# Side-chain swaps in a minibinder against an mpaB-type oxygenase domain

The target is an Actinomycetota protein containing an ER-bound oxygenase mpaB/mpaB'/rubber oxygenase catalytic domain.

Target sequence: MVAFKTRKQWTEHFEPAEDYGFFGPDSVTWKVWTYPTSLILGFVRSVTIEHLDPNLTAAVVQSGGVKYRPHTRYSRTIRYFAMMVVGATEPTARAADVLVKVHSKAIGDDPVTGSTYDANRPSSQLWIHMTAWHSILYCYEKFGPGRLPAHEEERYWAECARSAELQTIDPEAVPRTRAEVAAYFAEWRPHLAASEACQDMVDFILPLGVALPPTLGRVRRTAMAPVRWVLSKGVISTYPKYVRQMFNLRQGPVMDAVARVLNKLFHAVTARSLNLQFQMLYLLTPAAAPVIGPALLGIPAKNPVTMTPREAQAAYGFDIPAEAHHDIRARQHARVFERNEKPSDEGLVESQQHIGSMDPYESARVG

Starting binder sequence: SKKALSKEINRLLEKILDVMDKSGGFFSSSSSSSSSSSSSSSGEDFRRFIDLLFELFLLELALDDDDDFWFS

Here is the predicted structure of the unmutated complex.
């Protein structure tokens, strides 16, 4: 729990961003992604559904001796998503460049499926991207202000496609309309697989226990139990029935209606209280607070400009991931599958300082 | 129609938030709102709150759609 502050005290708590990133404060992306449904439900929905891609779960499980740290993994994922949408251009483009190098180490055979996995695979990168942008807008519609006007939704999907320039995603593959997004998810449906690793992640994330810092006292954990229950039932109510079956979840139409009523109220109340928004932000993902806070407060950037991810990549001297990944993946493929060697960790050492803090609980002390 | 139900759901939500604000001041200083003369009829406010919640629940139950994942 963080101390209540006035708007002035919150504004003084944060450093202004260097610029307005890729979209800026007047964008539909900032409006939707900074609404409380995004942080509280949208990210949870996104992360759970993304693990239905067997390539992704193989990359998480098989790629190395990294200890399973679901709280740290969740926090890093959310910080990156926050950077993508409201972060300044240079640190975001740098983080995206570093992630291609980090992902290059997640390549190998998956003995469970008999196929290979590769974290930089364009189709899996697009799946992660689309589950995020869809889950955010879907939760905004269901528990927030409702459906966007048609023109604004068109811009939302255009901005989604623009942000895909940060990833190894083929620009021509990105859906750009509600109908194309629906077709994309329908096309993916037969390829989804619920693994044991997927189920473990769902069981751990959905109670929102993984989102709570381990230093939170027993009294505060107990007090959060009703809220966690309401939020968990809200997330489940957003899953199609076939996804609930894949996750071994049981929730019917009556509980869905209860969950929707309670979640609409919870998020409407939270959206009207700056301090409740910061309570949820620091509770759920304190590592993203320095990125989200300035946008949430409307703090003017030091340089009030935007650029596209391509413009940022050119200006700051980063590769274009949609082009660069081919060589990176080919070299790792040769090492792993042709020479039976471990993936090279080239570039990872030099990139560690750009990844940011790996201990989100130090950030929680700042609140 | 689904559109009409969604509109009514949003209208009821606004009424519920208004009742909550009058009863507890949850939204003080975050928006400019004028409170008309408040009465000491808290039992009536609670009953109205519960009635509005139940009506909202019935509309949400009627609106349930399994294919919302696709924006159908």
């Amino acid at each position: 729990m963080v101390a209540f502050k006035t708007r002035k005290q919150w504004t003084e708590h944060f450093e202004p961003a260097e610029d307005y990133g890729f979209f800026g404060p007047d964008s539909v992306t900032w409006k939707v992604w900074t609404y409380p449904t995004s942080l509280i439900l949208g990210f949870v929905r996104s992360v759970t559904i993304e693990h239905l891609d067997p390539n992704l779960t193989a990359a998480v499980v098989q790629s190395g001796g990294v200890k399973y740290r679901p709280h740290t993994r969740y926090s890093r994922t959310i910080r990156y998503f926050a950077m993508m949408v409201v972060g300044a251009t240079e640190p975001t483009a740098r983080a995206a460049d570093v992630l291609v190098k980090v992902h290059s180490k997640a390549i190998g055979d998956d003995p469970v499926t008999g196929s290979t996995y590769d974290a930089n695979r364009p189709s899996s990168q697009l799946w992660i991207h689309m589950t995020a942008w869809h889950s955010i807008l879907y939760c905004y519609e269901k528990f927030g202000p409702g459906r966007l006007p048609a023109h604004e939704e068109e811009r939302y999907w255009a901005e989604c496609a623009r942000s895909a320039e940060l990833q190894t995603i083929d620009p021509e593959a990105v859906p750009r309309t509600r109908a194309e997004v629906a077709a994309y998810f329908a096309e993916w449906r037969p390829h989804l697989a619920a693994s044991e690793a997927c189920q473990d992640m769902v069981d751990f994330i959905l109670p929102l226990g993984v989102a709570l810092p381990p230093t939170l006292g027993r009294v505060r954990r107990t007090a959060m139990a009703p809220v966690r229950w309401v939020l968990s039932k809200g997330v489940i109510s957003t899953y199609p029935k076939y996804v609930r079956q894949m996750f071994n979840l049981r929730q019917g139409p009556v509980m869905d209606a209860v969950a929707r009523v309670l979640n609409k109220l919870f998020h409407a109340v939270t959206a009207r209280s700056l301090n409740l928004q910061f309570q949820m932000l620091y509770l759920l993902t304190p590592a993203a607070a320095p990125v989200i806070g300035p946008a949430l407060l409307g703090i003017p950037a030091k340089n009030p400009v935007t650029m596209t991810p391509r413009e940022a990549q050119a200006a700051y001297g980063f590769d274009i991931p949609a082009e660069a990944h081919h060589d990176i993946r080919a070299r790792q493929h040769a090492r792993v599958f042709e020479r039976n060697e471990k993936p090279s960790d080239e570039g990872l050492v030099e990139s560690q300082q750009h990844i940011g803090s790996m201990d989100p609980y130090e950030s929680a002390r700042v609140g | 129609s689904k559109k009409a139900l969604s509109k009514e759901i949003n209208r009821l939500l606004e009424k519920i938030l208004d009742v909550m604000d009058k009863s507890g001041g949850f939204f003080s200083s975050s928006s400019s709102s004028s409170s008309s003369s408040s009465s000491s009829s808290s039992g009536e406010d609670f009953r109205r709150f519960i009635d509005l919640l139940f009506e909202l629940f019935l509309l949400e139950l009627a609106l349930d759609d399994d294919d919302d994942f696709w924006f159908s």

All structures and outcomes here are computed rather than measured, and real binding may differ.

## 1. Candidate I9H+N10H+D66N+D68S

In the binder's first helix, I9 rests on target K264 and N10 grazes target P145. In its tail loop, D66 lies against target K241 and D68 forms a salt bridge with target K142.

This variant, set against the starting design, is a weaker predicted binder and is dropped. All the new side chains make only glancing contact, so lost packing and charge pairing may both contribute.

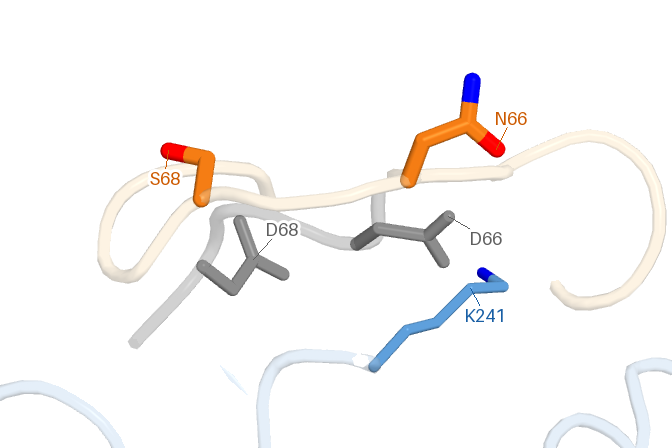
D68S and D66N near target K241, with the old binder laid onto the new pose, old side chains gray, new ones orange and target residues blue. The close-ups each come from a single predicted structure, whose polar contacts are dashed; the text goes by what most predictions agree on, which may be fewer bonds.

## 2. Candidate L13D+D64L+F69W+W70I

Binder L13, in the first helix, packs against target K264 and L265. In the tail, D64 sits near the like-charged target D256, W70 touches target F185, and F69 nestles among target R45, I49, H134, F185 and P240.

These swaps strongly disfavor predicted binding, and the starting design stays. No reliable pose emerges to explain why, though a carboxylate beside target L265 is plausibly costly.

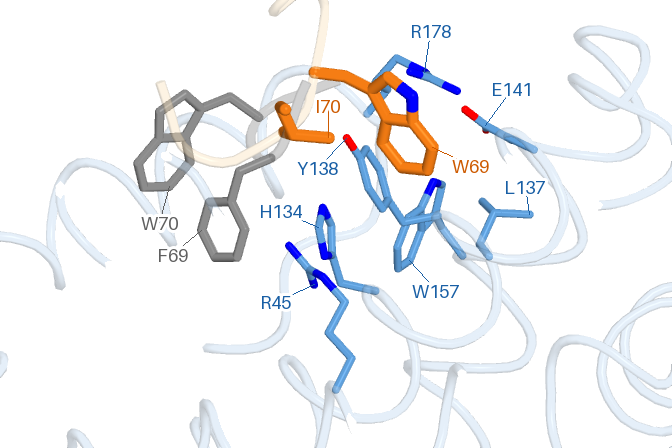
F69W and W70I, laid onto the earlier pose, with target R45, H134, Y138 and W157.

## 3. Candidate S23M+L56S+F69R+W70Y

Binder S23, in the first helix, has no lasting contact, while L56, in the second, meets target V261. The tail's F69 and W70 again both touch target F185.

Due to these swaps, the modelled interaction is reinforced, giving a new running best. Y70 packs against target H134, W157, R178, V181 and F185 and hydrogen-bonds to E153. A ring with a polar tip suits this mixed surface and may outweigh R69's proximity to the positive target R147 and R178. S56 still meets target V261, and M23 remains free.

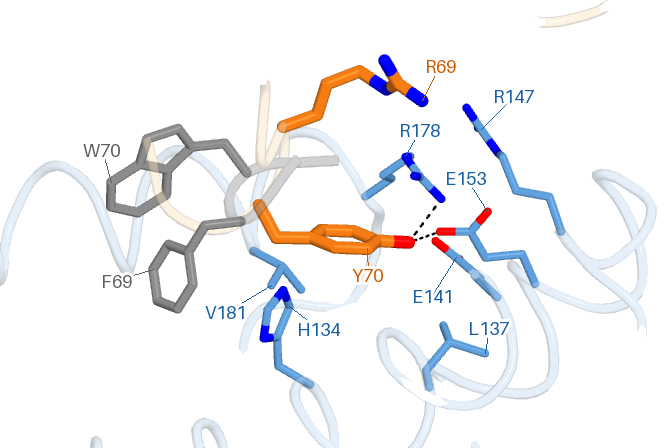
W70Y and F69R with target H134, R147, E153, R178 and V181.

## 4. Candidate I16L+F49Q+D68Y

Binder I16, in the first helix, packs against target L265, which the second helix's F49 only brushes. D68 now pairs with target R45 and leans on Y138.

Predicted binding under these swaps is severely impaired, and the running best stands. The pose is too uncertain to interpret. Losing the salt bridge could matter, as could disturbing nonpolar packing between the binder's helices.

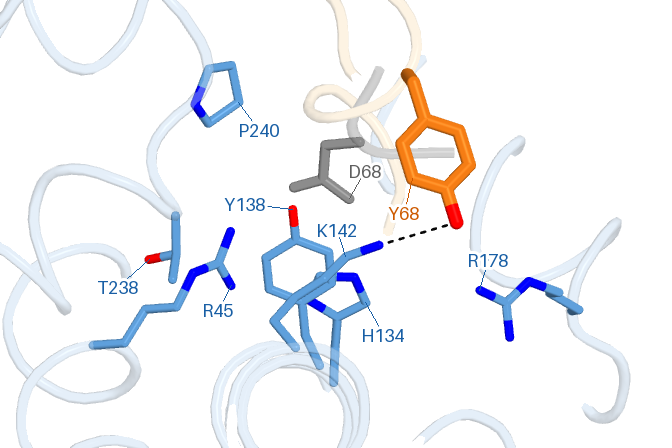
D68Y with target R45, H134, Y138 and K142.

## 5. Candidate L13I+I50K+F57I+D64G

Binder L13 contacts target K264, L265 and A268. In the second helix, I50 has no steady partner and F57 covers target V254, A257 and V258. D64 skims target P253 and R260.

This variant is a stronger predicted binder and becomes the running best. I13 retains target K264 and L265, I57 shifts toward target V261, and K50 stays free. The G64 backbone hydrogen-bonds to target R260, which also gains a salt bridge from binder D65. Glycine's flexibility may help the tail settle there.

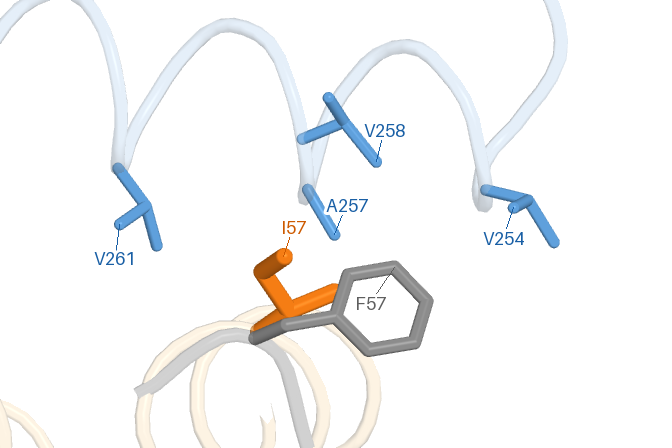
F57I with target V254, A257, V258 and V261.

## 6. Candidate I13T+E14D+G25A+S56A

Binder I13 lies on target K264 and L265, and neighbouring E14 forms a salt bridge with target R272. G25, in the connecting loop, has no stable contact, and S56 meets target V261.

The combination disfavors predicted binding and is set aside. T13 and D14 only graze their partners, and binder F27 loses target V269 and R272, while A56 keeps its contact. Shorter side chains probably reach the target helix less well.

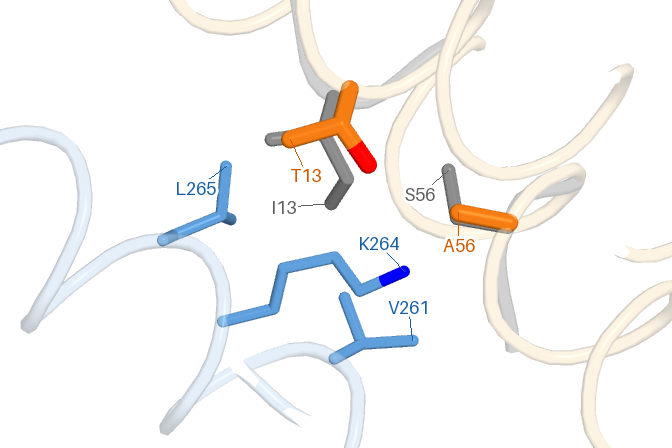
I13T and S56A with target V261, K264 and L265.

## 7. Candidate I13L+L17I+E60Q+L61P

Binder I13 and L17 share target L265, with L17 also reaching A268 and R272. In the second helix, E60 pairs with target K264 and L61 covers target P253 and V254.

With these swaps, the modelled interaction is badly undermined, leaving the running best unchanged. Q60 lacks the salt bridge, P61 touches only target A257, and binder G64 loses its hydrogen bond. Proline may distort the helix end. Leucine at 13 served in earlier designs, making it a less likely cause.

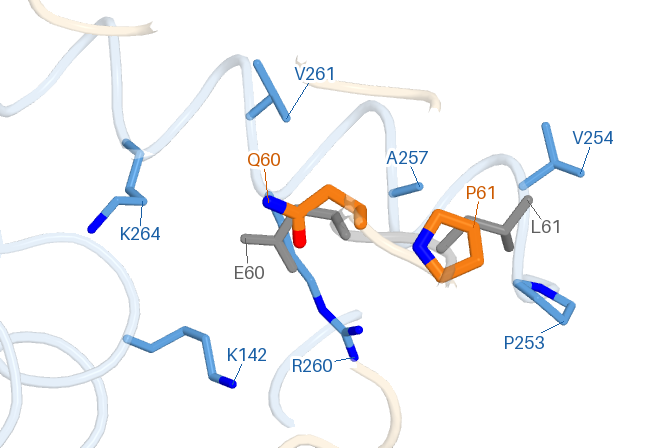
E60Q and L61P with target P253, V254, A257, R260 and K264.

## 8. Candidate K3I+F27L+D65H+F71N

Binder K3, in the first helix, is free, the connecting loop's F27 rests on target V269 and R272, and D65 pairs with target R260. F71 now occupies F69's former site, among target I49, H134, F185 and P240.

Binding is predicted to be greatly impaired, and the candidate is discarded. The pose shifts: L27 loses contact, H65 merely packs on target R260, and N71 turns to hydrogen bonds with target R45, Y138 and T238. These seem poor compensation for lost aromatic packing.

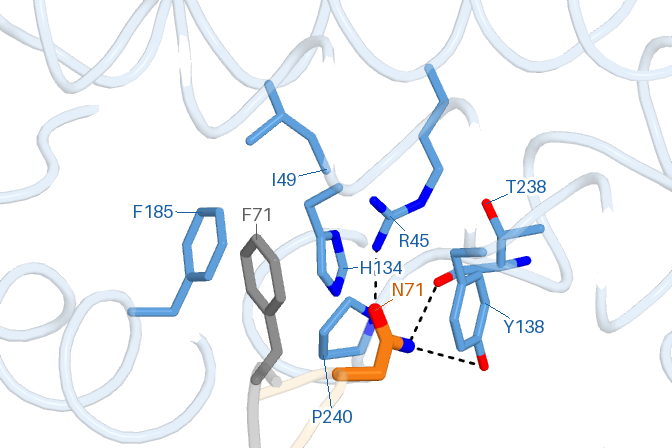
F71N with target R45, I49, Y138, F185 and T238.

## 9. Candidate R69Q+Y70K+F71Y

In the binder's tail, R69 lies against target R178, Y70 sits by target W157 and V181, and F71 packs between target I49 and F185.

This variant is a roughly equivalent predicted binder, so the running best is kept. In a shifted pose, Y71 holds much the same site, Q69 makes a backbone hydrogen bond to target H134, and K70 moves to target Y138, S237 and T238. The retained ring and new contacts may offset the loss of Y70.

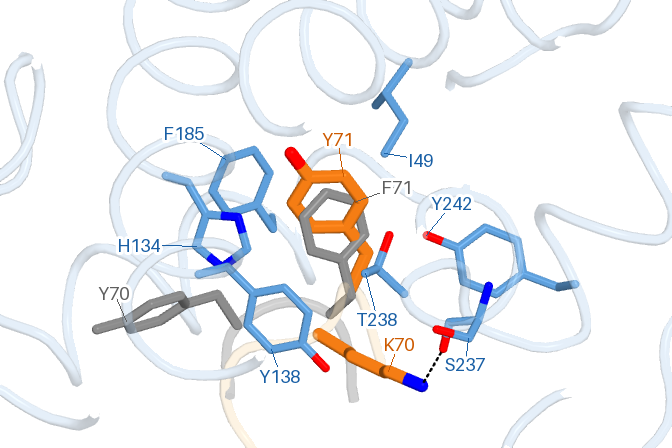
F71Y and Y70K with target I49, H134, Y138, F185 and T238.

## 10. Candidate S6R+S56A+D65N

Binder S6, in the first helix, has no steady partner, and S56 meets target V261. D65 pairs with target R260 but lies near the negative D256.

These swaps favor predicted binding and are carried forward. N65 hydrogen-bonds to both target D256 and R260, and binder E60 gains a salt bridge to R260. A neutral amide probably suits these opposite charges better than an acid. A56 keeps its contact, while R6, near the positive target R147, offers no evident benefit.

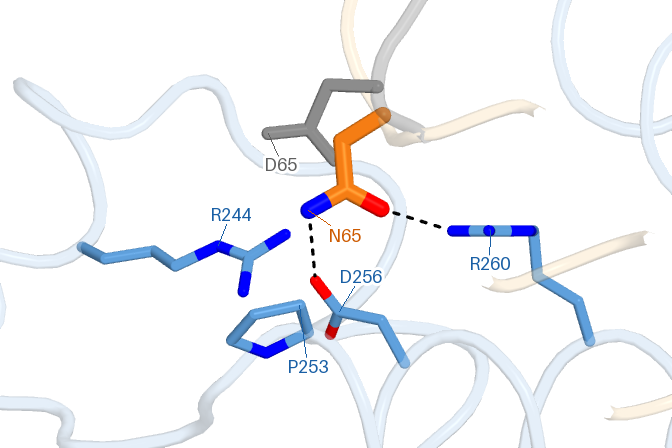
D65N with target R244, P253, D256 and R260.

## 11. Candidate L17F+D68S+F71M

Binder L17 packs on target L265 and A268. D68 engages target R45, H134 and Y138, while F71 contacts target I49, W127, H134, F185 and P240.

Due to these swaps, the modelled interaction is sharply undermined, and the running best remains. F17 moves to target V269 and R272, S68 disengages, and M71 misses target W127 and P240. Binder R69 also loses salt bridges to target E141 and E153, suggesting a generally loosened tail.

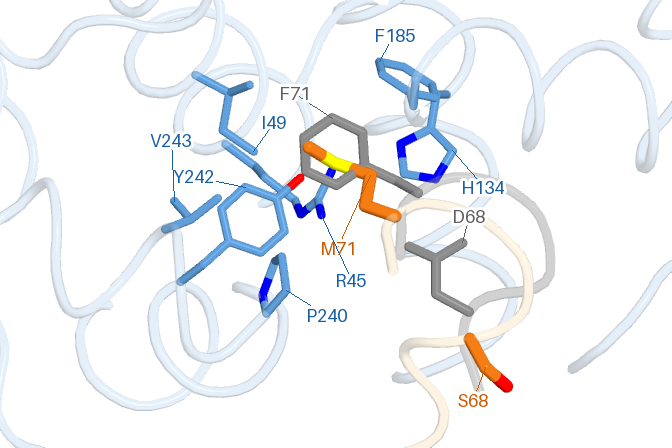
F71M and D68S with target R45, I49, H134, F185 and P240.

## 12. Candidate L17A+N65T+D67W+D68P

Binder L17 covers target L265 and A268, and N65 links target D256 and R260. The tail's D67 and D68 pair with target K142 and R45, respectively.

Predicted binding is heavily impaired, and none of the swaps is kept. A17 trades its packing for a backbone hydrogen bond to target R272, W67 finds no lasting partner, and T65 and P68 make only faint contact. Dismantling the tail's polar network is a likely cause.

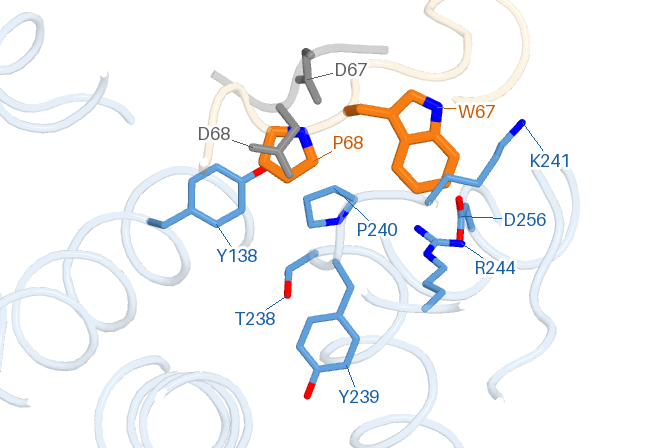
D67W and D68P, with the old binder laid onto the new pose, near target Y138, T238, P240 and K241.

## 13. Candidate E14P+L17K+F27Y+D68M

Binder E14 and F27 both engage target R272, L17 sits on target L265 and A268, and D68 pairs with target R45.

This variant is a much weaker predicted binder and is dropped. P14 and Y27 lose contact, K17 brings positive charge beside target R272, and M68 packs near target Y138 and P240 without a salt bridge. Charge mismatch and a proline within the helix may both hurt.

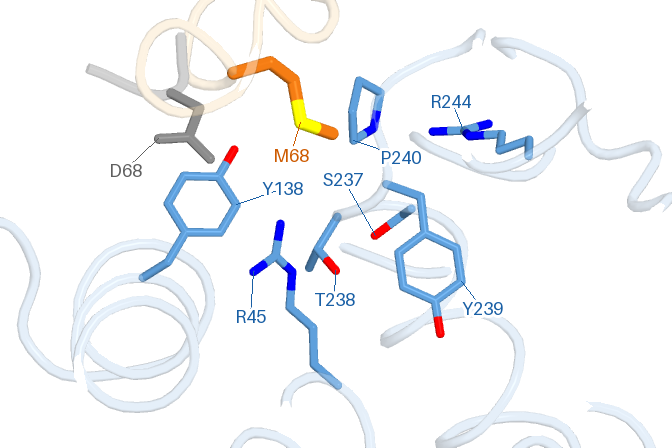
D68M with target R45, Y138, T238, Y239 and P240.

## 14. Candidate R6I+A56V+E60N+F71W

Binder R6 lies near target R147, A56 meets target V261, and E60 forms salt bridges with target R260 and K264. F71 sits in its site by target I49 and F185.

These swaps strongly disfavor predicted binding and are not retained. I6 is free and V56 keeps its contact, but N60 gives up the salt bridges and W71 packs only on target H134. Tryptophan may be too bulky for the site.

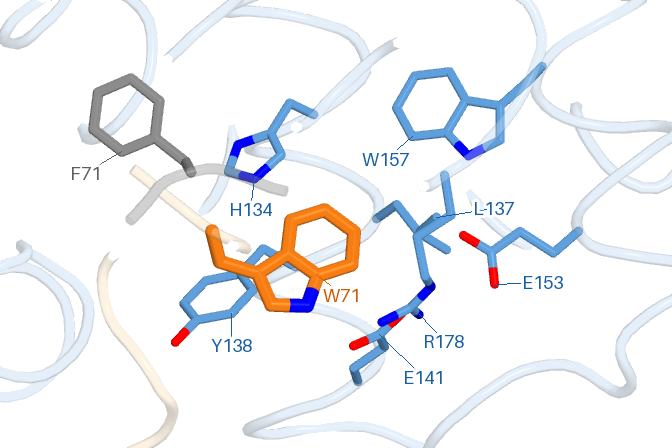
F71W with target H134, L137, Y138, E141 and W157.

## What the predictions favor

The best design overall is candidate 10, which also carries the swaps of candidates 3 and 5 and is predicted to bind far better than the start.

Final binder sequence: SKKALRKEINRLIEKILDVMDKMGGFFSSSSSSSSSSSSSSSGEDFRRFKDLLFEAILLELALGNDDDRYFS

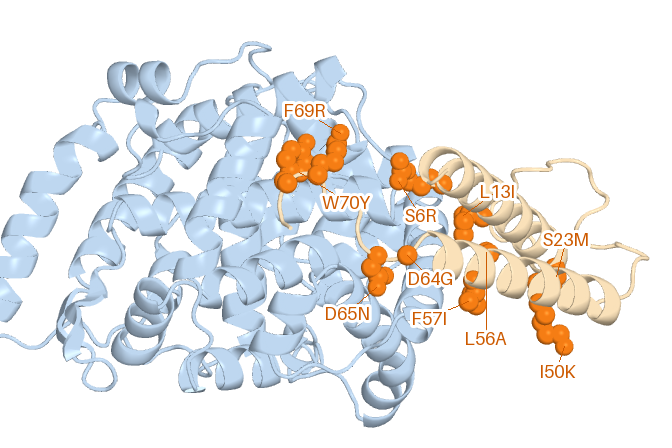
The whole final complex, with the target pale blue, the binder pale orange and side chains that differ from the start as orange spheres.

Because swaps always came in groups, individual preferences remain inferences. Along the target helix from P253 to R272, the predictions favor aliphatic side chains at binder positions 9, 13, 16, 17, 57 and 61, with F27 alongside and a small residue sufficing at 56. Binder E14 and E60 supply negative charge to target R272, R260 and K264.

In the binder's tail, they favor flexible G64, neutral N65 between target D256 and R260, acidic D67 and D68 facing target K142 and R45, and R69 near target E141 and E153. Y70 suits the surface around target W157, although a candidate with lysine there holds level. Position 71 appears to need a phenylalanine-sized ring against target I49, H134 and F185.

The predictions argue against prolines in the helices, small or charged replacements on their nonpolar face, removal of the salt-bridging acids at 14, 60, 67 and 68, and a nonaromatic or oversized residue at 71.